The surface this nanobody covers on its target, a DUF3870 domain-containing protein from Actinomycetes, runs from a patch of strands and loops to the end of a helix and the loop beyond it. It is rich in threonines and acidic side chains. All structures and binding effects here come from prediction rather than measurement.

Target: MGREIIVTGYAKMPTGTMVRALYGTLAMGARVDIETHTIIEGWASLFAPQTQKWVSELLTGRNLMSDDTEFVDRIQRDYWGSAQGAICQCYRDMVRRYRETYARQEAGSTSQHGSTPATQTGDESPMP

Starting nanobody: EVQLVESGGGLVQAGGSLRLSCVASGIIIISNLMAWYRQPPGNERDWVATISKSTANYADSVKGRFTVSRDNAKNTLYLQMNSLEPEDTATYYCWDGKNKIWGQGTLVTVSS

This is the structural model for those sequences.
Amino acid sequence: MGREIIVTGYAKMPTGTMVRALYGTLAMGARVDIETHTIIEGWASLFAPQTQKWVSELLTGRNLMSDDTEFVDRIQRDYWGSAQGAICQCYRDMVRRYRETYARQEAGSTSQHGSTPATQTGDESPMP
Amino acid sequence: EVQLVESGGGLVQAGGSLRLSCVASGIIIISNLMAWYRQPPGNERDWVATISKSTANYADSVKGRFTVSRDNAKNTLYLQMNSLEPEDTATYYCWDGKNKIWGQGTLVTVSS
């Protein structure tokens, strides 16, 4: 089952002054293969199409369950713009939302009150 | 018939190298999002590496030691594994993210 879902993340743009044109939220989203936790396609609400494409390419192929710091590291190193922090926060928010929602909806764990889940090893692998 | 077939696994001493291959038939994998996963004995399947059209991404545990690549002329995905450690012991699977298909796996055993 190659089911895909949409997950999003948000961050407020940092401002030093109140300017109507700058008063907004940065949004990030990804189409994710839920079996593998892999971003198939990602996007962000950045103004320039070239910047949107660059960020989208960095998102593609990342695993939302892995301890992978490379996206944030690349943005911090290579994105010399005012949205740098917001992009990183969007990504962290999206990862957190994915993991929390997945745990709630897909993992189905019953061990919330301390019981050991010994009846099933959780072998939902697509492997034959 | 569409399938992915992994090969190149085996027994290797710690510090050694192996090169895994994933040959696609019935489909063309040029530009597809492709990935390697591994399943250690008795454990869940872990992400190893992903290659897209322009970039490759790696799990922190293998970064610097493993390299994913593909040969478009041979319709084949590779995983070069260097500086192998006993914790790299697993069955390695390749995955095509466009077609949502898995290979059958190839076993890598790293002895100390």
């Amino acid at each position: 089952m190659g089911r895909e879902i949409i997950v999003t993340g948000y961050a407020k743009m940092p401002t030093g002054t109140m300017v109507r044109a700058l008063y907004g939220t940065l949004a990030m989203g990804a189409r994710v293969d839920i079996e593998t936790h892999t971003i198939i396609e990602g996007w962000a609400s950045l103004f320039a199409p070239q910047t949107q494409k660059w960020v989208s390419e960095l998102l593609t192929g990342r695993n939302l369950m892995s301890d992978d710091t490379e996206f944030v590291d690349r943005i911090q190193r290579d994105y010399w713009g005012s949205a740098q922090g917001a992009i990183c926060q969007c990504y962290r928010d999206m990862v957190r939302r994915y993991r929390e929602t997945y745990a709630r909806q897909e993992a189905g764990s019953t061990s919330q009150h301390g019981s050991t889940p010994a009846t099933q090893t959780g072998d939902e692998s697509p492997m034959p | 018939e569409v399938q992915l077939v992994e090969s190149g696994g085996g027994l290797v001493q710690a510090g050694g190298s192996l090169r895994l291959s994933c040959v696609a038939s019935g489909i063309i994998i040029i530009s597809n999002l492709m990935a390697w996963y591994r399943q250690p004995p008795g454990n869940e399947r872990d992400w190893v590496a992903t290659i897209s059209k322009s970039t490759a991404n790696y799990a922190d545990s293998v970064k610097g030691r493993f390299t994913v690549s593909r040969d478009n002329a041979k319709n084949t995905l590779y995983l070069q594994m260097n500086s192998l450690e006993p914790e790299d012991t697993a069955t390695y699977y390749c995955w095509d993210g466009k077609n949502k298909i898995w290979g059958q796996g190839t076993l890598v055993t790293v002895s100390s």

Numbering is sequential along each chain, with no antibody scheme. Substitutions are always in the binder, and each step is compared with the parent, the best design so far.

Step 1 places Thr50Gln, Asn57Leu and Ala59Leu (CDR2) and Trp95Thr (CDR3) in the parent, and predicted binding shifts very unfavorably. No reliable pose emerges. Leucine cannot make Asn57's hydrogen bonds to target Thr60 and Arg62, and threonine is much smaller than the Trp95 ring lying on target Asp33, Thr36 and Thr38. Either loss could matter.

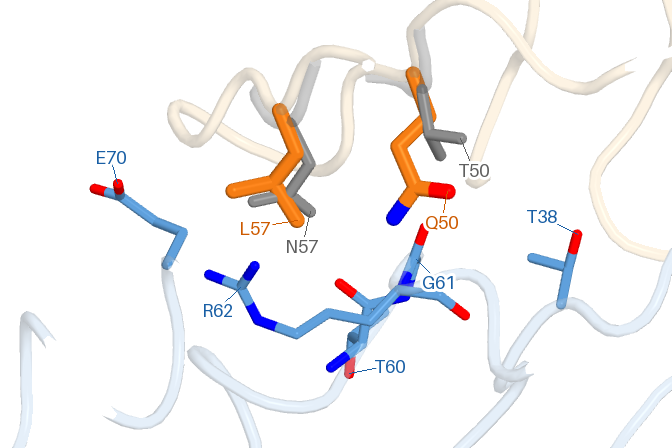
Asn57Leu and Thr50Gln overlaid on the parent's pose near target Thr60, Gly61 and Arg62, with old side chains gray, new ones orange and target residues blue. Dashes in these pictures mark polar contacts in a single prediction; the discussion ignores those that don't recur across predictions.

In step 2, Ser54Trp in CDR2 renders the binder more potent in the prediction. Serine hardly reaches target Glu57, whereas tryptophan hydrogen-bonds to it and packs against both it and target Thr60. A broad ring with an NH donor seems well suited to this acidic helix end. The variant becomes the parent.

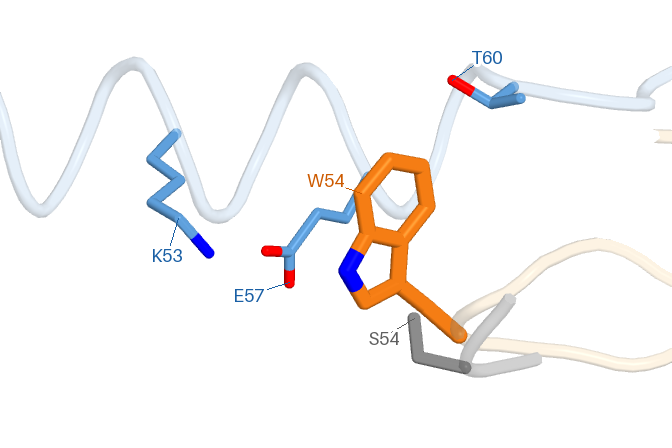
Ser54Trp with target Lys53, Glu57 and Thr60.

Step 3 combines Ser31Asp in CDR1 with Ser52Thr, Thr55Asn and Asn57His in CDR2, and modelled recognition improves. Thr52 now packs on target Thr60, and Asn55 bonds to the backbone of target Glu57. His57 retains the hydrogen bond to target Arg62, adds one to the target's Thr60 backbone, and rests on its Gly61 and Arg62. Asp31 makes no lasting contact. CDR2 appears to fit more closely, though the credit is shared, and all four carry forward.

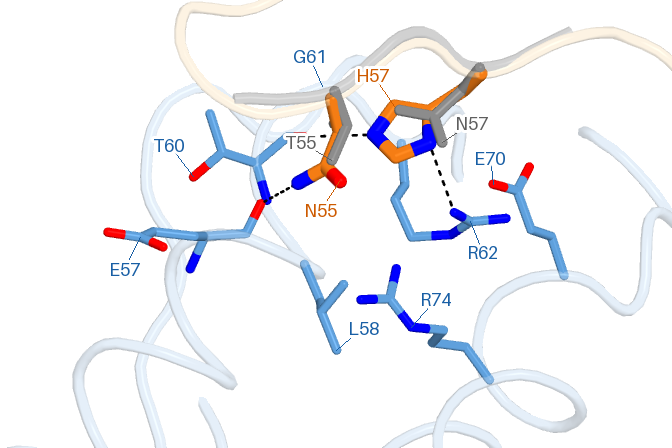
Asn57His and Thr55Asn with target Glu57, Thr60, Gly61 and Arg62.

Step 4's variant, with Thr52Ile, Asn55Asp, His57Phe and Gly97Gln, is probably a far weaker binder than the parent. Its placement is uncertain, but phenylalanine lacks histidine's hydrogen-bonding nitrogens, and Asp55 would bring negative charge toward target Glu57.

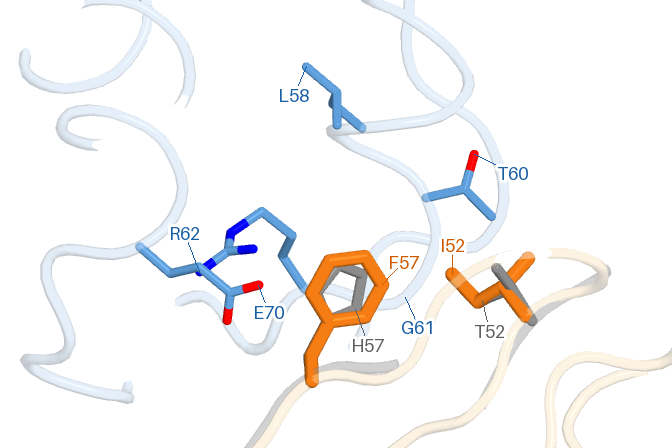
His57Phe and Thr52Ile overlaid on the parent's pose near target Thr60, Gly61 and Arg62.

Step 5 introduces Thr52Pro, Asn55Tyr, His57Glu and Lys100Arg, which shift computed binding sharply for the worse. Glu57 forms a salt bridge with target Arg62 but also sits near target Asp68 and Glu70, where repulsion may offset it. The backbone bonds from binder positions 55 and 57 vanish, as do framework Tyr37's bonds to target Thr36 and Thr38. In CDR3, Arg100 preserves lysine's salt bridges to target Glu4 and Asp33.

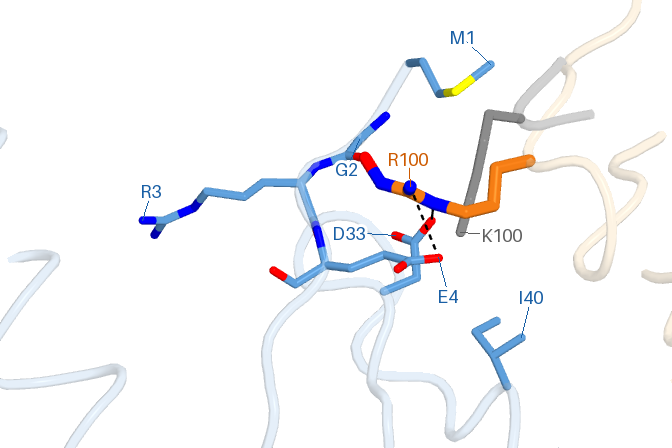
Lys100Arg with target Gly2, Arg3, Glu4 and Asp33.

In step 6, Ile28Ser leaves predicted potency about the same. Neither side chain at this CDR1 position holds a contact with the target, and the parent keeps Ile28.

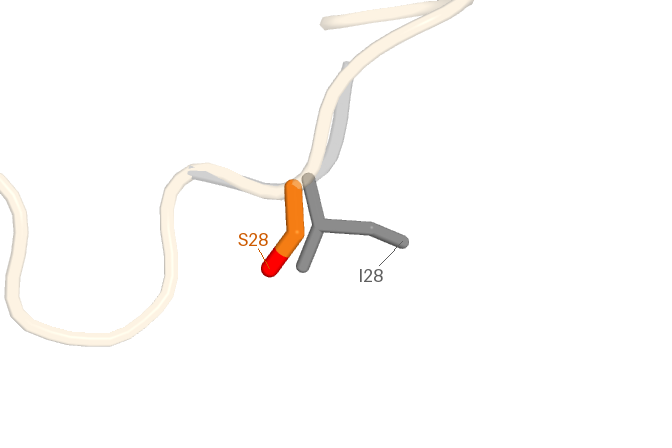
Ile28Ser, with no target residue near enough to draw.

With Leu33Ile, Ala56Ile, Gly97Asn and Asn99Glu in step 7, predicted recognition is better than the parent's. In CDR1, Ile33 keeps leucine's contact with target Ile40 and trades target Thr38 and Gly61 for Thr60. Asn97 packs on target Ile40, which glycine only grazed. Ile56 just brushes the target, Glu99 has no steady partner, and Tyr37 loses its bond to target Thr38. Better coverage of target Ile40 is a plausible explanation, and this set becomes the parent.

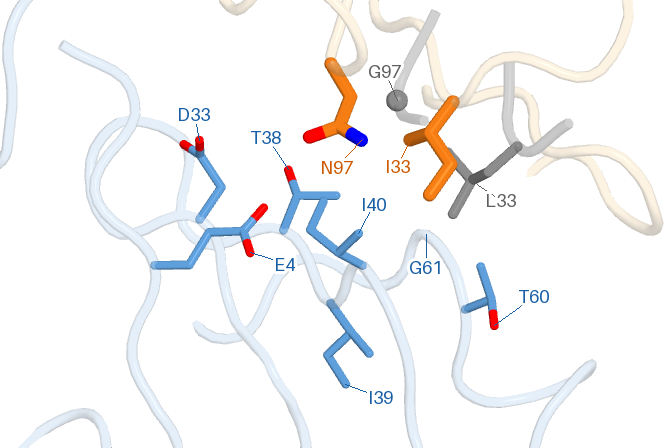
Leu33Ile and Gly97Asn with target Thr38, Ile40, Thr60 and Gly61.

Step 8 makes Thr50Pro, Thr52Ile, Asn55Thr and Tyr58Leu, probably giving a much weaker binder. The model finds no dependable pose. Proline might distort the strand facing target Gly61, and Asn55's bond to the target backbone is at risk.

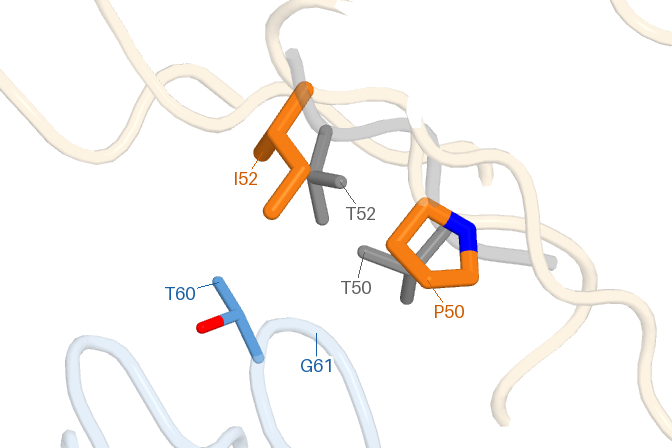
Thr52Ile and Thr50Pro with target Thr60 and Gly61.

Step 9 puts Ile33Met, Thr52Tyr, Trp54Ser and Asn97Phe into the parent, and the predicted shift is strongly unfavorable. Phe97 spreads over target Thr36, Thr38 and Ile40, but the binder moves, and both Ser54 and Asn55 let go of target Glu57. The extra aromatic packing apparently cannot make up for a loosened CDR2.

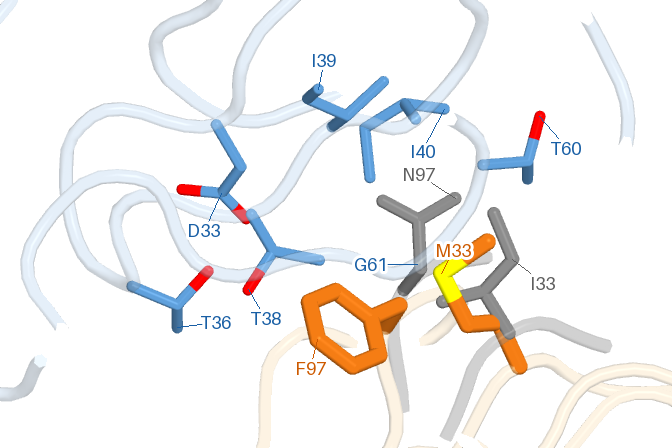
Ile33Met and Asn97Phe with target Thr36, Thr38, Ile40 and Gly61.

In step 10, Ile33Leu, Asn55Thr, His57Asn and Asn97Gly render the binder less potent in the model. All four restore starting residues. Positions 55 and 57 lose their bonds to the target backbone, although Asn57 bonds to target Arg62, and Gly97 scarcely meets target Ile40. This supports the parent's residues as a group.

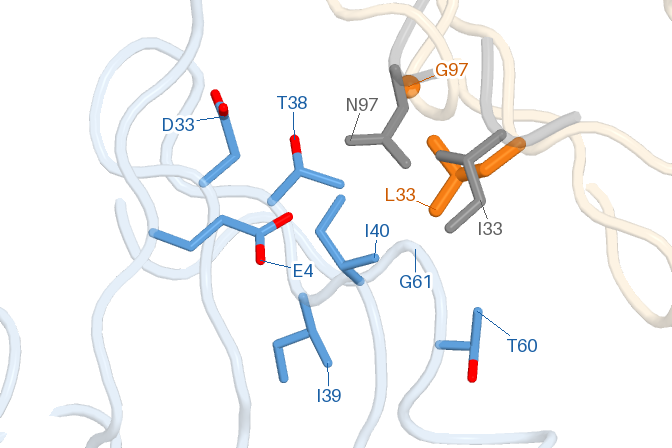
Ile33Leu and Asn97Gly with target Thr38, Ile40 and Gly61.

In step 11's Ile33Leu, Thr50Ile, His57Gly and Asn97His variant, computed recognition is far poorer. Leu33 and His97 still touch target Ile40, and Ile50 still meets target Gly61. Glycine, however, gives up histidine's hold on target residues 60 to 62, and framework Asp60 ends up near the like-charged target Asp67. Both could contribute.

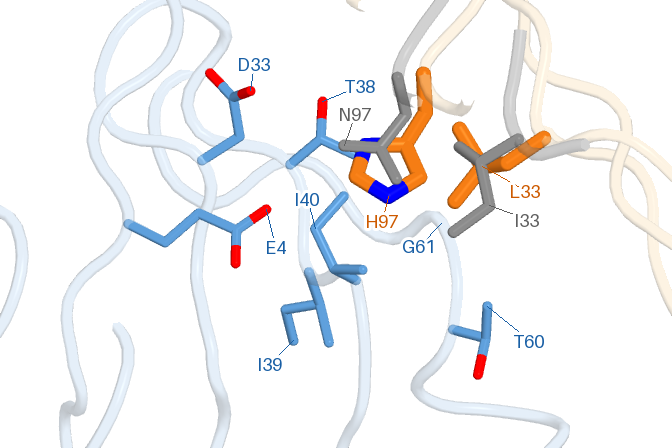
Ile33Leu and Asn97His with target Asp33, Thr38 and Ile40.

Step 12's variant carries Ile33Val, Thr52Asn, Tyr58Phe and Lys100Leu, and is expected to bind much more weakly. No pose is trustworthy, but leucine cannot replace Lys100's salt bridges to target Glu4 and Asp33.

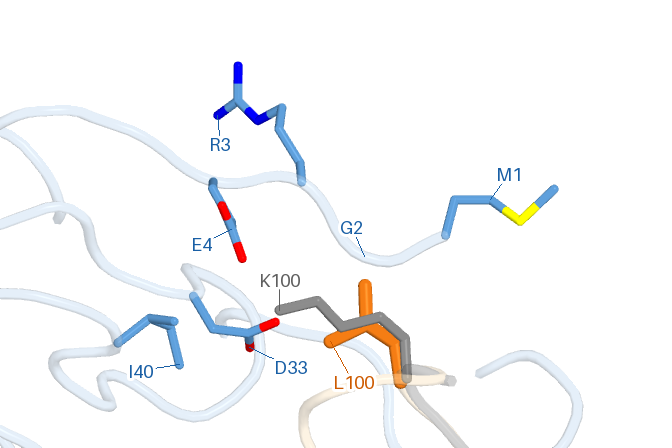
Lys100Leu overlaid on the parent's pose near target Gly2, Glu4 and Asp33.

Step 13 applies Ile33Leu, Trp54Arg, Asn55Ser and Asn97Gly, moving predicted binding far in the unfavorable direction. Arg54 pairs with target Glu57 but lies near the positive target Lys53 and loses the packing on target Thr60. Ser55 drops the backbone bond, and Gly97 leaves target Ile40. New hydrogen bonds from Tyr37 and Thr50 do not appear to compensate.

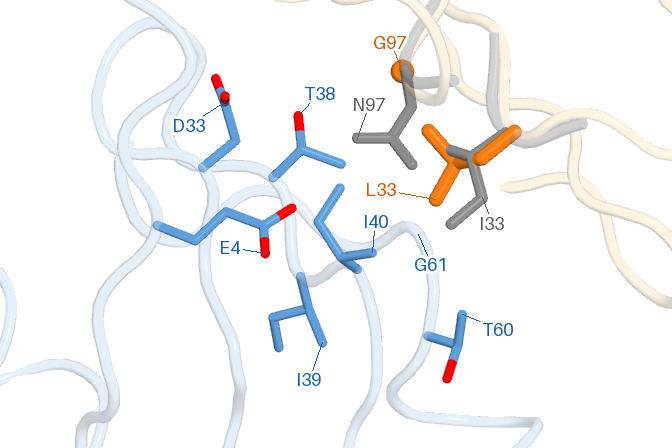
Ile33Leu and Asn97Gly with target Thr38, Ile40 and Thr60.

In step 14, Thr52Tyr, Trp95Phe, Asn97Asp and Lys100Phe make the binder far less potent by prediction, with no convincing pose. CDR3 loses a positive charge and gains a negative one near target Glu4 and Asp33, a likely mismatch.

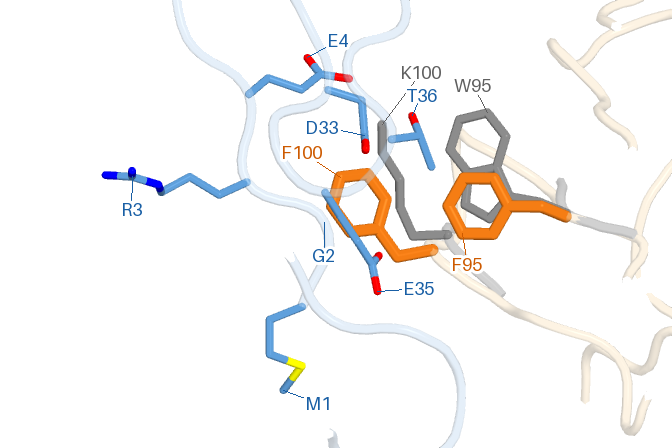
Lys100Phe and Trp95Phe overlaid on the parent's pose near target Glu4, Asp33 and Thr36.

With Ile33Val, Thr50Ile, Asn55Gln and Trp95Phe in step 15, modelled recognition is much poorer, and the pose is unresolved. These substitutions look mild, yet smaller side chains at 33 and 95 could leave gaps over the target's strands, and glutamine may overshoot Asn55's backbone partner.

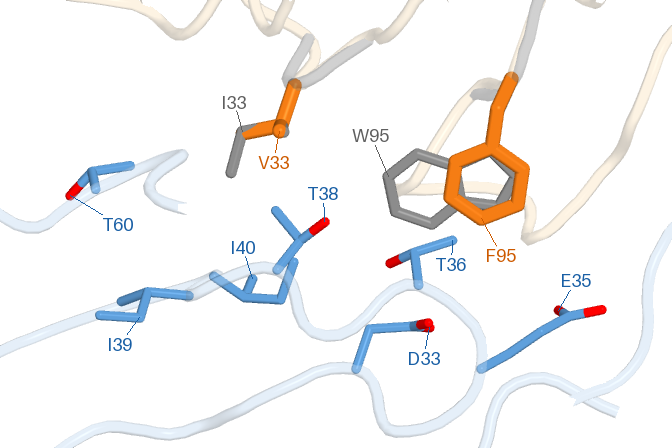
Trp95Phe and Ile33Val overlaid on the parent's pose near target Asp33, Thr36, Thr38 and Ile40.

Step 16 tests Asn97Ile alone, and the variant is probably a far weaker binder. Isoleucine keeps the contact with target Ile40 and also reaches target Asp33 and Thr38, so the contacts alone do not explain the drop. Pressing a nonpolar group against that aspartate may be costly.

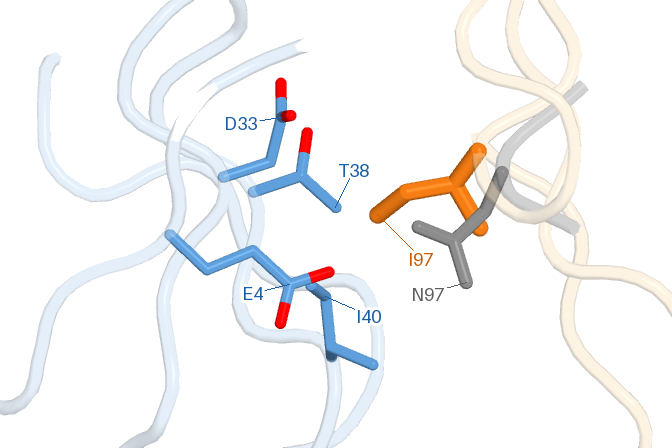
Asn97Ile with target Asp33, Thr38 and Ile40.

Step 17 places Trp54Arg alone in the parent, and predicted binding shifts unfavorably. Arginine packs on target Glu57 and forms a salt bridge with it, but misses target Thr60, as serine did. The ring's coverage of both residues seems worth more than a charge pair.

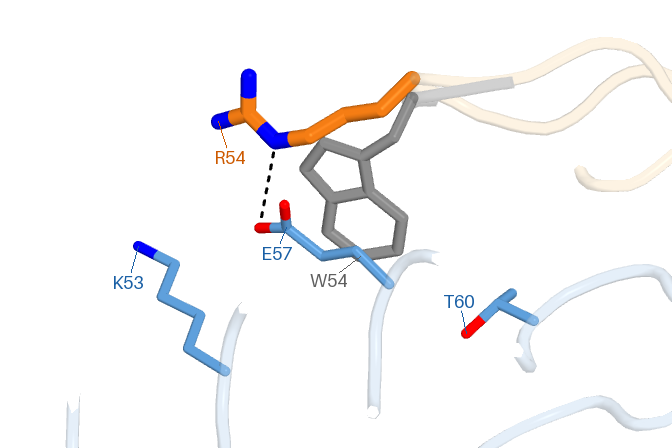
Trp54Arg with target Lys53, Glu57 and Thr60.

In step 18, Ile56Tyr, His57Gln, Trp95Thr and Lys100Leu render the binder much less potent in the prediction. The model cannot place it reliably. Removing the His57 and Trp95 rings along with Lys100's charge probably weakens both ends of the interface.

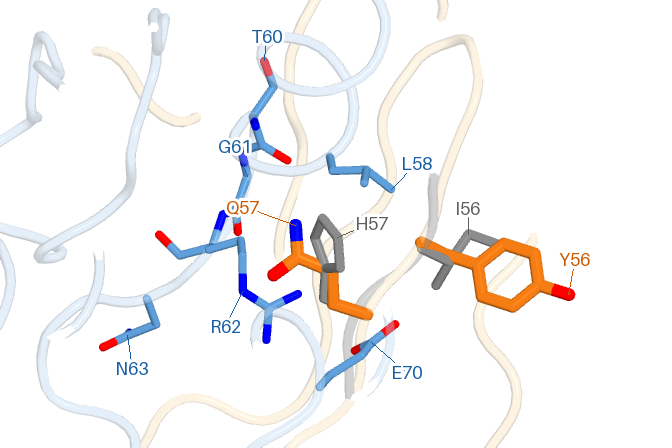
His57Gln and Ile56Tyr overlaid on the parent's pose near target Thr60, Gly61, Arg62 and Glu70.

The best design overall comes from step 7 and carries Ser31Asp, Leu33Ile, Ser52Thr, Ser54Trp, Thr55Asn, Ala56Ile, Asn57His, Gly97Asn and Asn99Glu. It is predicted to bind far better than the start, with a confidently modelled interface.

Final nanobody: EVQLVESGGGLVQAGGSLRLSCVASGIIIIDNIMAWYRQPPGNERDWVATITKWNIHYADSVKGRFTVSRDNAKNTLYLQMNSLEPEDTATYYCWDNKEKIWGQGTLVTVSS

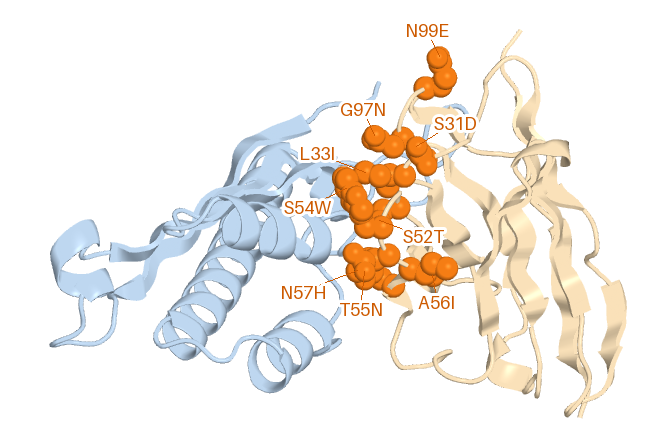
The final complex, target pale blue and binder pale orange, with side chains that differ from the start as orange spheres.

Along the target's Glu57 to Arg62 stretch, the predictions favor a CDR2 that combines packing with hydrogen bonds. Trp54 has the clearest support, as a large ring with a donor. Asn55 and His57 supply neutral polar groups for the target backbone, while compact threonines at 50 and 52 pack alongside. Over target Ile40, the preferred pairing is hydrophobic Ile33 with small, polar Asn97.

Elsewhere, the predictions favor keeping Trp95's broad ring over target Asp33, Thr36 and Thr38, and a positive side chain at 100 for target Glu4 and Asp33, though neither position is tested alone. Framework Tyr37, Trp47 and Trp102 complete the interface. They argue against isoleucine at 97 and arginine at 54 and, less directly, against acids at 55, 57 or 97 and against giving up backbone hydrogen bonds for bulk or a salt bridge.